Client: The target is ThiamineS protein from Methanothrix, possibly a single domain of it: MISVSVRIFAGVESERQLVLPEGTSYYEILDLLGINPETVAITRDGVPVPFNDLVLPGEIEIIRVVSAG

The starting binder is a nanobody: QVQLVESGGGLVQAGGSLRLSCAASGNISIGYIMGWYRQTPGSQRELVATILLSPYNPAGNTNYVDSVKGRFTISGDNAKNTVYLQMSSLKPEDTAVYYCNLLQLPPNAPFQQEYWGQGTQVTVSS

Predicted complex (target, then binder):
Amino acid sequence: MISVSVRIFAGVESERQLVLPEGTSYYEILDLLGINPETVAITRDGVPVPFNDLVLPGEIEIIRVVSAG
Amino acid sequence: QVQLVESGGGLVQAGGSLRLSCAASGNISIGYIMGWYRQTPGSQRELVATILLSPYNPAGNTNYVDSVKGRFTISGDNAKNTVYLQMSSLKPEDTAVYYCNLLQLPPNAPFQQEYWGQGTQVTVSS
């Protein structure tokens, strides 16, 4: 099990704490949170991460993606 | 708010098979982690297997402790909020009380909620 802290920036800032099995991907975090992956980006230490990557312990940010015109 | 009901334990001879079930009811989140733990008297409760379930990945992400790999299989039915532990090639050292566990993160909750079943006895005779 690994520990992940998730900060969500979707108008209102929130923070969630998750304990996950090893081998969990960022897609599965979005599944657990009920977040549509088409609507957000995930960053770790300010760097975007692919949703297919395996999750590492620590803090990530989920940021709402706004579509341009 | 969540109840876990285990079933399927019993007495079986070495080399035999059992299937444990755990049904979750109440306010179950869209995604959750369920697992099986086991405990013998005088020891700490140990992890046996976990599965992460959601409607978006119905096969689930599974993990096992090394001592049960190849013998036990965890599976889930997300539509029924139920997980199963198929135990095969059972050994006397598998004798324990088996507990179901659920971890979930409800909407607006800052951290996961944890629930435990009351346990079901599995006894493997030589």

Where do they meet?

Consultant: The site spans the target's strand from Glu15 to Leu20, the following loop, and a helix bearing Tyr27, Glu28, Asp31 and Leu32. The nanobody's CDR3 loop lies along the strand, CDR2 faces the helix, and CDR1 touches Pro21. Numbering is sequential along each chain, not an antibody scheme. Every structure and binding effect here is computed, and none is measured.

Client: Each variant is compared with the working design, the best so far. What does Ile33Val do to the nanobody?

Consultant: Predicted binding is unchanged, so Ile33 stays. Valine, one carbon shorter, still rests against target Pro21, which binder Leu52 now touches too. Either branched side chain seems adequate at this CDR1 position.

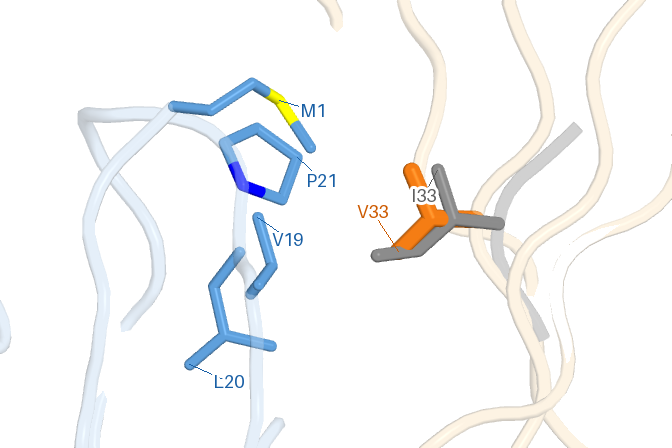
Ile33Val near target Val19, Leu20 and Pro21, with the old side chain gray, the new one orange and target residues blue. The close-ups each come from a single predicted structure, whose polar contacts are dashed; the description keeps to bonds found in a majority of the models.

Client: What about Gly31Ala?

Consultant: Predicted binding is greatly improved, and this becomes the working design. The CDR1 glycine only grazes target Asp31 and Leu32, whereas alanine packs against both. Its methyl group probably fills a small gap beside the helix, and may also steady the loop.

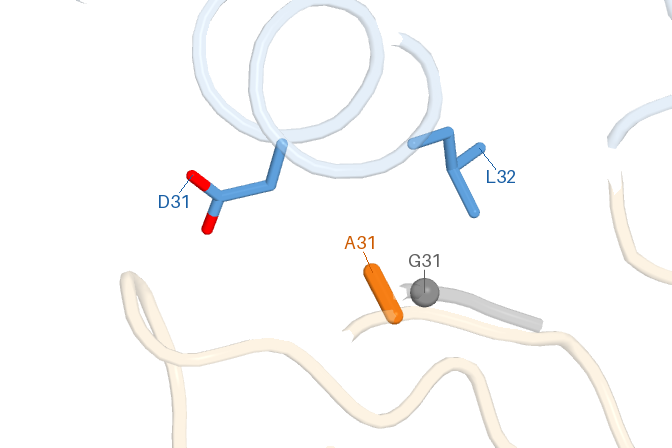
Gly31Ala beside target Asp31 and Leu32.

Client: And Ser54His?

Consultant: It is predicted to bind much worse. Ser54, in CDR2, sits against target Asp31 and hydrogen-bonds to it. With histidine, no reliable binding arrangement emerges, perhaps because a ring needs more room than the helix leaves.

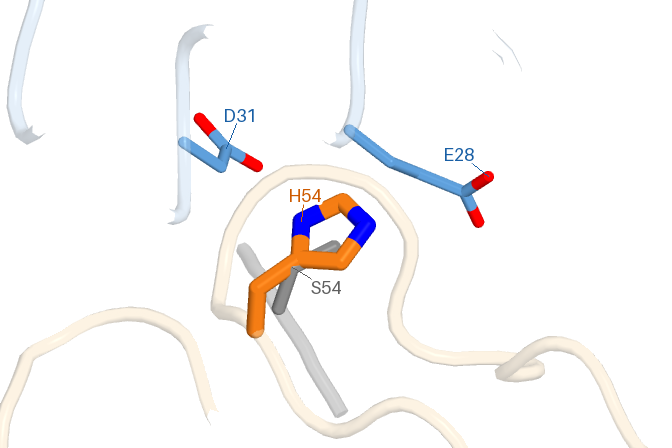
Ser54His overlaid on the earlier pose, with target Glu28 and Asp31.

Client: How does Tyr56Trp/Asn57His/Pro110Val fare?

Consultant: Predicted affinity is far lower. In the working design, CDR2's Tyr56 lies against target Tyr27 and Glu28, its backbone bonding to Asp31, while binder Asn57 skims Glu28. CDR3's Pro110 forms a backbone hydrogen bond with target Gln17. The variant has no dependable pose, and no single mutation can be blamed.

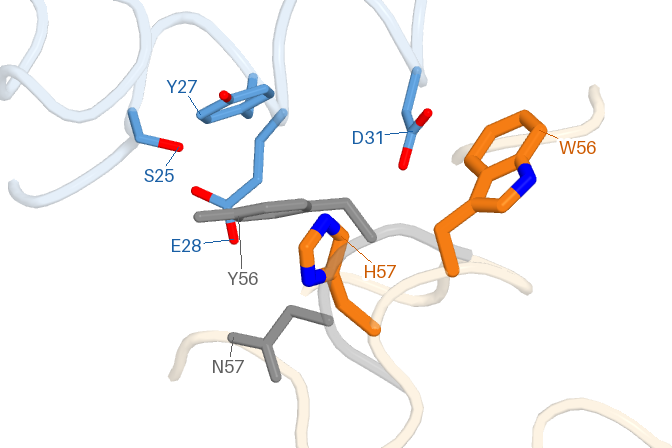
Tyr56Trp and Asn57His overlaid on the earlier pose, with target Tyr27, Glu28 and Asp31.

Client: What happens with Ala31Phe?

Consultant: It is predicted to be very damaging. Alanine fits against target Asp31 and Leu32, but with phenylalanine the binder's placement becomes uncertain. A gap that suits a methyl group probably cannot take an aromatic ring.

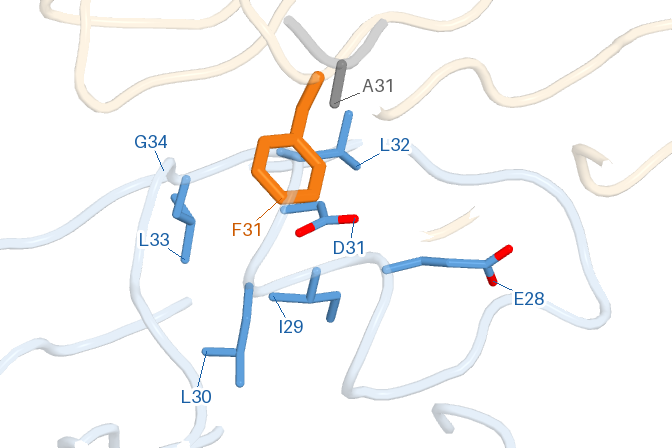
Ala31Phe overlaid on the earlier pose, with target residues Glu28 to Gly34.

Client: And Gln112Met?

Consultant: Predicted binding is sharply reduced. This CDR3 glutamine touches target Leu18 and Val19 and hydrogen-bonds to Val19's backbone, which methionine's side chain cannot do. Methionine keeps Leu18 and makes a backbone bond with target Gln17, while binder Leu103 gains target Met1. However, binder Ala31 loses target Leu32, and binder Ile33 loses target Leu20. The amide may hold the binder in register along the strand.

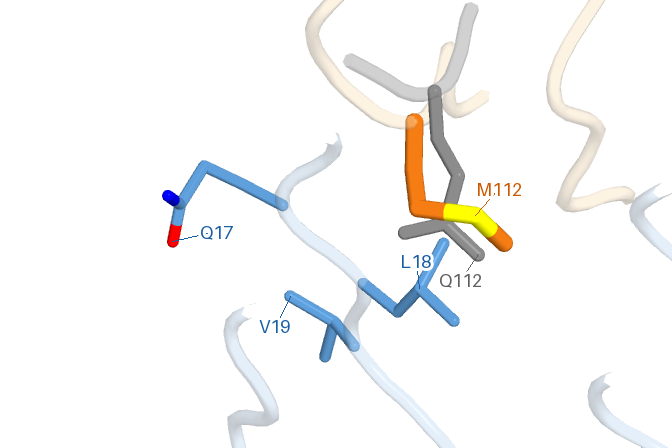
Gln112Met beside target Gln17, Leu18 and Val19.

Client: What does Ala31Ile do?

Consultant: It is predicted to bind far worse. Alanine's fit against target Asp31 and Leu32 gives way to an unresolved pose. Isoleucine is nonpolar too, so its branched bulk is the likelier problem.

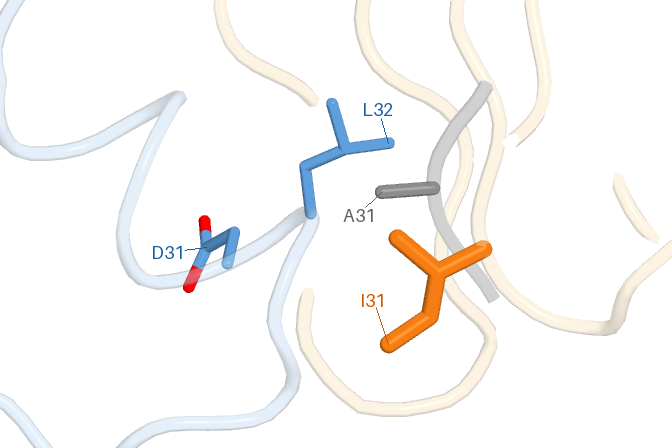
Ala31Ile beside target Asp31 and Leu32.

Client: How about Tyr56Gln?

Consultant: Predicted affinity is much lower, with no trustworthy pose to inspect. Tyrosine offers target Tyr27 and Glu28 a broad, flat surface, which a flexible glutamine presumably cannot replace.

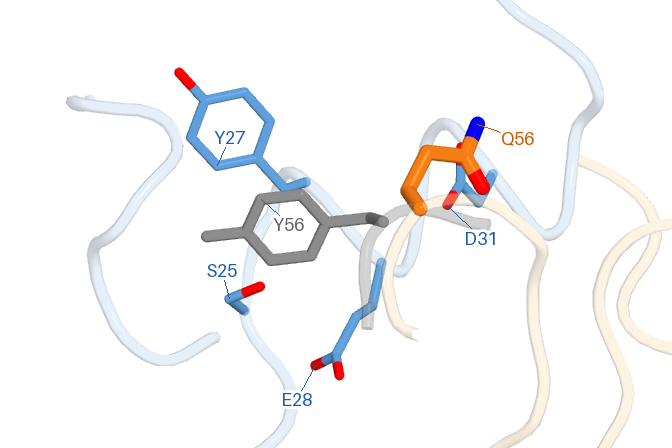
Tyr56Gln overlaid on the earlier pose, with target Tyr27, Glu28 and Asp31.

Client: And Ile33Phe?

Consultant: The mutation is predicted to be highly damaging. Ile33 nestles against target Leu20 and Pro21, whereas the phenylalanine variant finds no clear placement. Given the earlier valine result, this spot seems to accept a little less bulk, but not a ring.

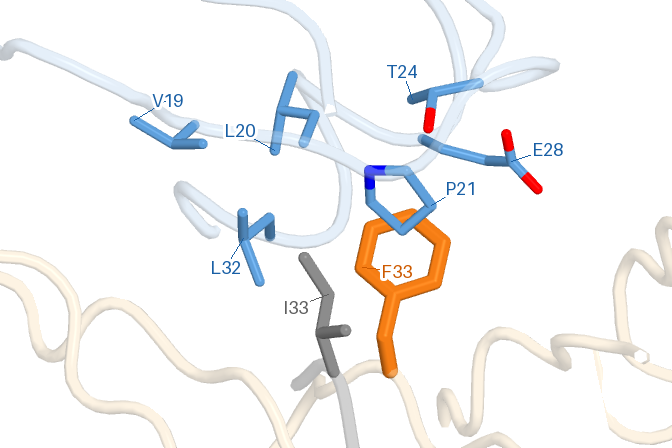
Ile33Phe among target Leu20, Pro21, Thr24 and Leu32.

Client: What comes of Ser54Tyr?

Consultant: Predicted binding is strongly reduced, and the pose is uncertain. Tyrosine retains a hydroxyl, but holds it much farther from the backbone than serine does. As with histidine, crowding near target Asp31 is a plausible cause.

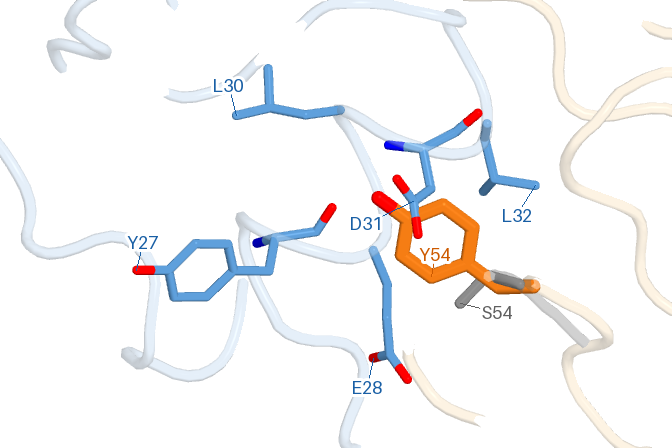
Ser54Tyr overlaid on the earlier pose, with target Glu28, Asp31 and Leu32.

Client: And Thr50Glu?

Consultant: It is predicted to bind much worse. Thr50, in CDR2, only brushes target Met1 and Pro21, so those contacts explain little, and the variant gives no reliable pose. A negative charge may be costly beside these nonpolar residues.

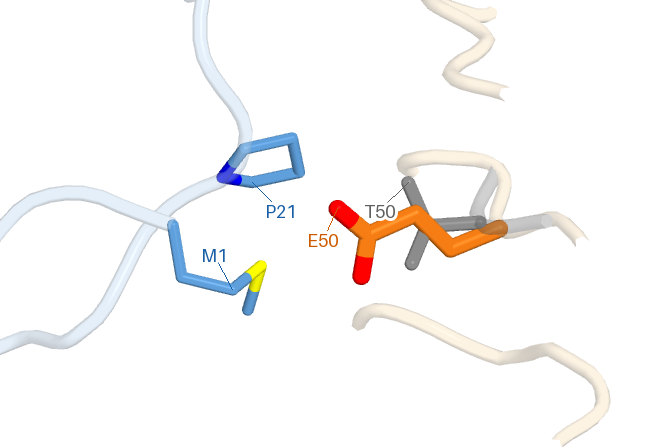
Thr50Glu overlaid on the earlier pose, with target Met1 and Pro21.

Client: How does Ser54Arg/Pro55Ala/Leu103Glu compare?

Consultant: Predicted affinity is far lower. Binder Ser54 and Pro55 both lean on target Asp31, while CDR3's Leu103 lightly touches target Met1 and Val19. Arginine could in principle pair with Asp31, yet no convincing complex forms. Bulk at 54, a looser loop or a buried charge at 103 could each contribute.

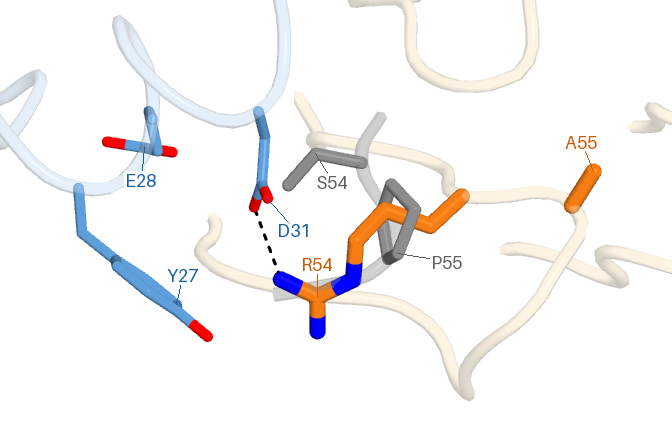
Ser54Arg and Pro55Ala near target Tyr27, Glu28 and Asp31.

Client: What about Leu105Phe?

Consultant: It is predicted to be advantageous and becomes the working design. This CDR3 leucine packs against target Arg16 and Leu18. Phenylalanine keeps Leu18, reaches Leu32 and bonds to Arg16 through its backbone. Spanning the target's strand and helix with a nonpolar ring apparently outweighs the losses: binder Ser54's bond to target Asp31, Pro110's to target Gln17, and Gln112's contact with target Leu18.

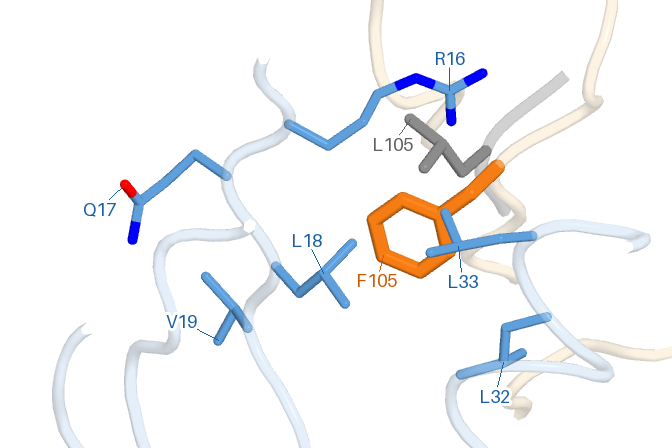
Leu105Phe among target Arg16, Leu18 and Leu32.

Client: And Ser29Pro/Ala109Gln/Pro110Ile?

Consultant: It is predicted to bind better, so all three mutations carry forward. CDR1 position 29 has no lasting target contact either way, and CDR3 position 109 keeps its backbone bond to target Arg16. Where Pro110 now merely grazes Arg16, isoleucine packs against Arg16 and Gln17 and restores backbone pairing with Gln17.

Binder Leu52, Phe105 and Phe111 also gain target Leu32, Leu20 and Gln17 respectively, while binder Ile33 loses Leu20. Closer strand pairing may explain the gain, but no mutation is isolated.

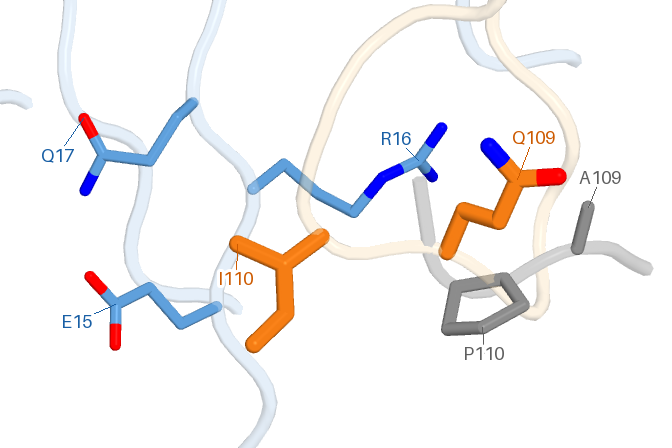
Pro110Ile and Ala109Gln near target Glu15, Arg16 and Gln17, with the old binder overlaid on the new pose.

Client: What does Leu52Ile/Pro55Phe/Phe111His do?

Consultant: Predicted binding is unchanged, so the working design stands. In CDR2, Ile52 adds target Pro21 and Thr24 to leucine's Glu28 and Leu32, and Phe55 replaces proline's packing on target Asp31 with a backbone bond. In CDR3, His111 touches target Gln17 as phenylalanine does. Extra contacts need not mean higher predicted affinity, though opposing effects could be cancelling.

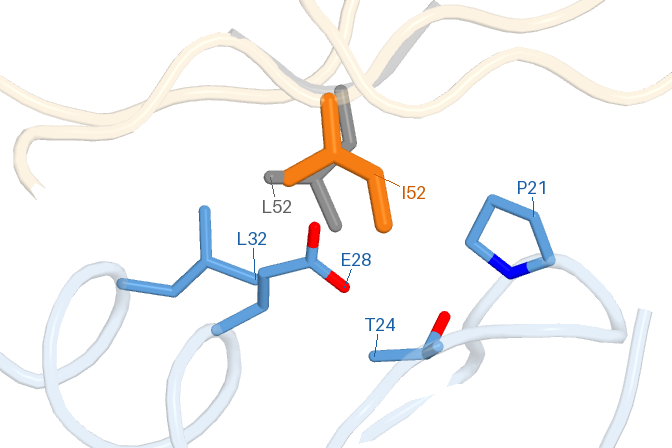
Leu52Ile among target Pro21, Thr24, Glu28 and Leu32.

Client: And Asn108Gly?

Consultant: It is predicted to be tolerated, without a gain, so Asn108 stays. Neither residue at this CDR3 position keeps in contact with the target, so there is probably little to lose.

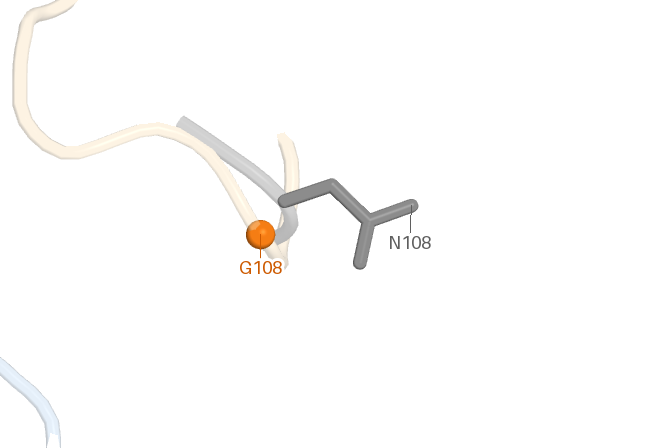
Asn108Gly, with no target residue close enough to draw.

Client: How about Thr50Asp?

Consultant: Predicted binding is greatly reduced. Thr50 now packs against target Pro21. Aspartate instead forms a salt bridge with target Arg16, but with the binder in a different pose. Together with the glutamate result, this suggests that the original arrangement accommodates an acid here poorly.

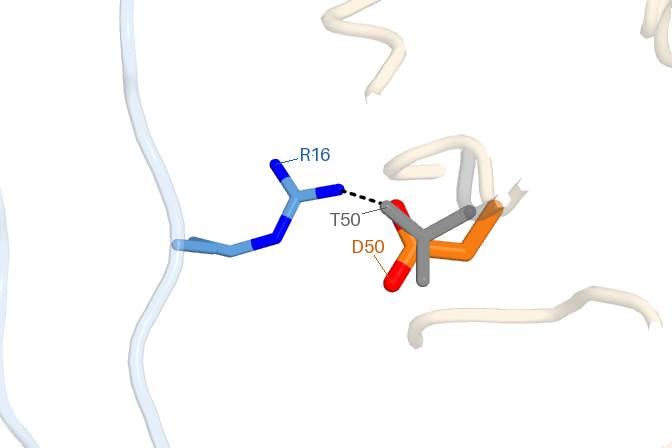
Thr50Asp with target Arg16, the old binder overlaid on the new pose.

Client: What happens with Pro55Ser/Phe105Tyr/Pro106Asn?

Consultant: It is predicted to bind far worse. Ser55 trades proline's packing on target Asp31 for hydrogen bonds, and Asn106 keeps proline's backbone bond to target Arg16. Tyr105 retains target Leu18 and Leu32 and bonds to Val19's backbone, but loses Leu20 and the Arg16 bond.

CDR2 rearranges too. Binder Thr50 yields target Pro21 to Leu52, Ser54 moves from target Asp31 to bond with Glu28, and Tyr56 swaps its Asp31 bond for packing. A hydroxyl among leucines may be costly, as may losing two rigid prolines, but the effects cannot be separated.

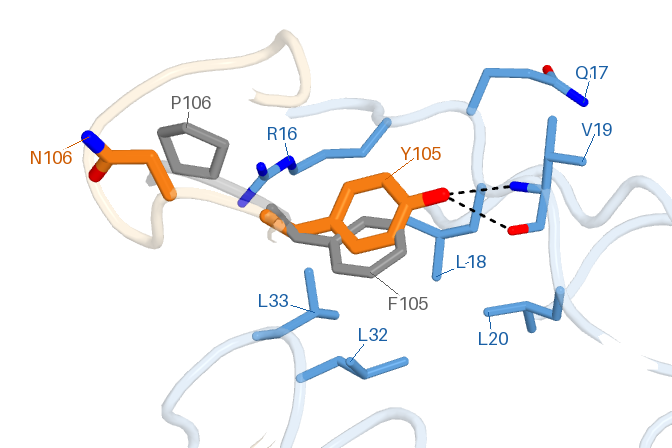
Phe105Tyr and Pro106Asn near target Arg16, Leu18, Val19, Leu20 and Leu32.

Client: And Phe111Thr?

Consultant: Predicted binding is about the same, and Phe111 stays. The ring rests on target Gln17, which threonine scarcely reaches, suggesting that this contact contributes little.

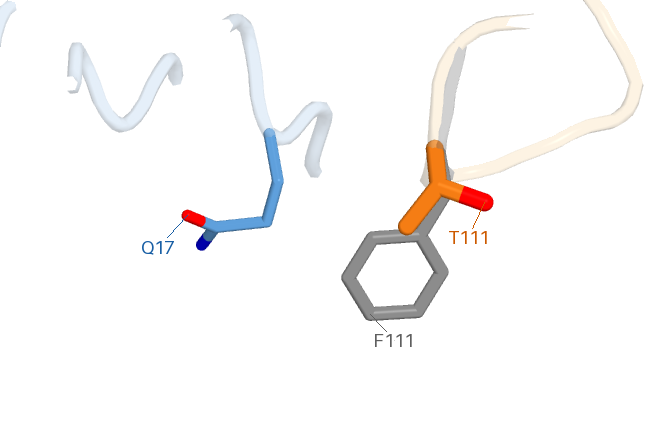
Phe111Thr beside target Gln17.

Client: Which design is best overall?

Consultant: The one carrying Ser29Pro/Gly31Ala/Leu105Phe/Ala109Gln/Pro110Ile, which has a confidently modelled interface and is predicted to bind far better than the start.

Its sequence is: QVQLVESGGGLVQAGGSLRLSCAASGNIPIAYIMGWYRQTPGSQRELVATILLSPYNPAGNTNYVDSVKGRFTISGDNAKNTVYLQMSSLKPEDTAVYYCNLLQFPPNQIFQQEYWGQGTQVTVSS

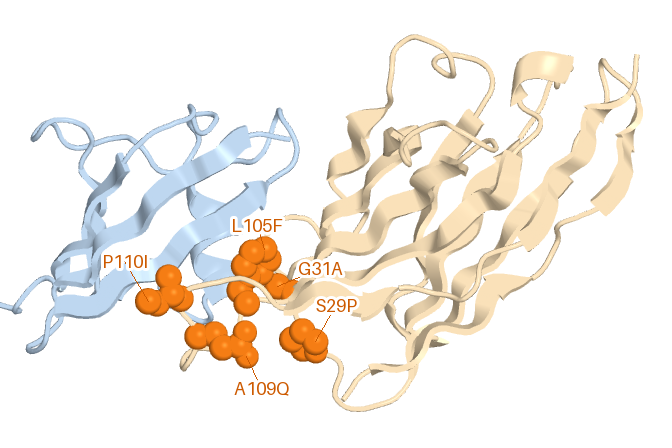
The final complex, with the target pale blue, the binder pale orange and side chains that differ from the start as orange spheres.

Client: What does this target want from a binder?

Consultant: Against its helix, the predictions favor small side chains at binder positions 31 and 54, namely alanine and serine, and the flat ring of Tyr56. Near target Pro21, they favor isoleucine or valine at binder position 33 and an uncharged Thr50. Framework Asn61 and Asn63 also hydrogen-bond to the target, but are untested.

Along the strand, they favor binder Phe105 against target Leu18, Leu20 and Leu32, and binder Gln112's amide against the Val19 backbone. Binder Ile110 pairs with target Gln17, though its benefit is seen only in combination. Binder positions 108 and 111 appear permissive.

The predictions argue against bulk at binder positions 31 and 54, a ring at 33, acids at 50, and giving up Tyr56's ring or Gln112's amide. A new hydrogen bond or salt bridge is no predicted gain when it comes with a disrupted fit.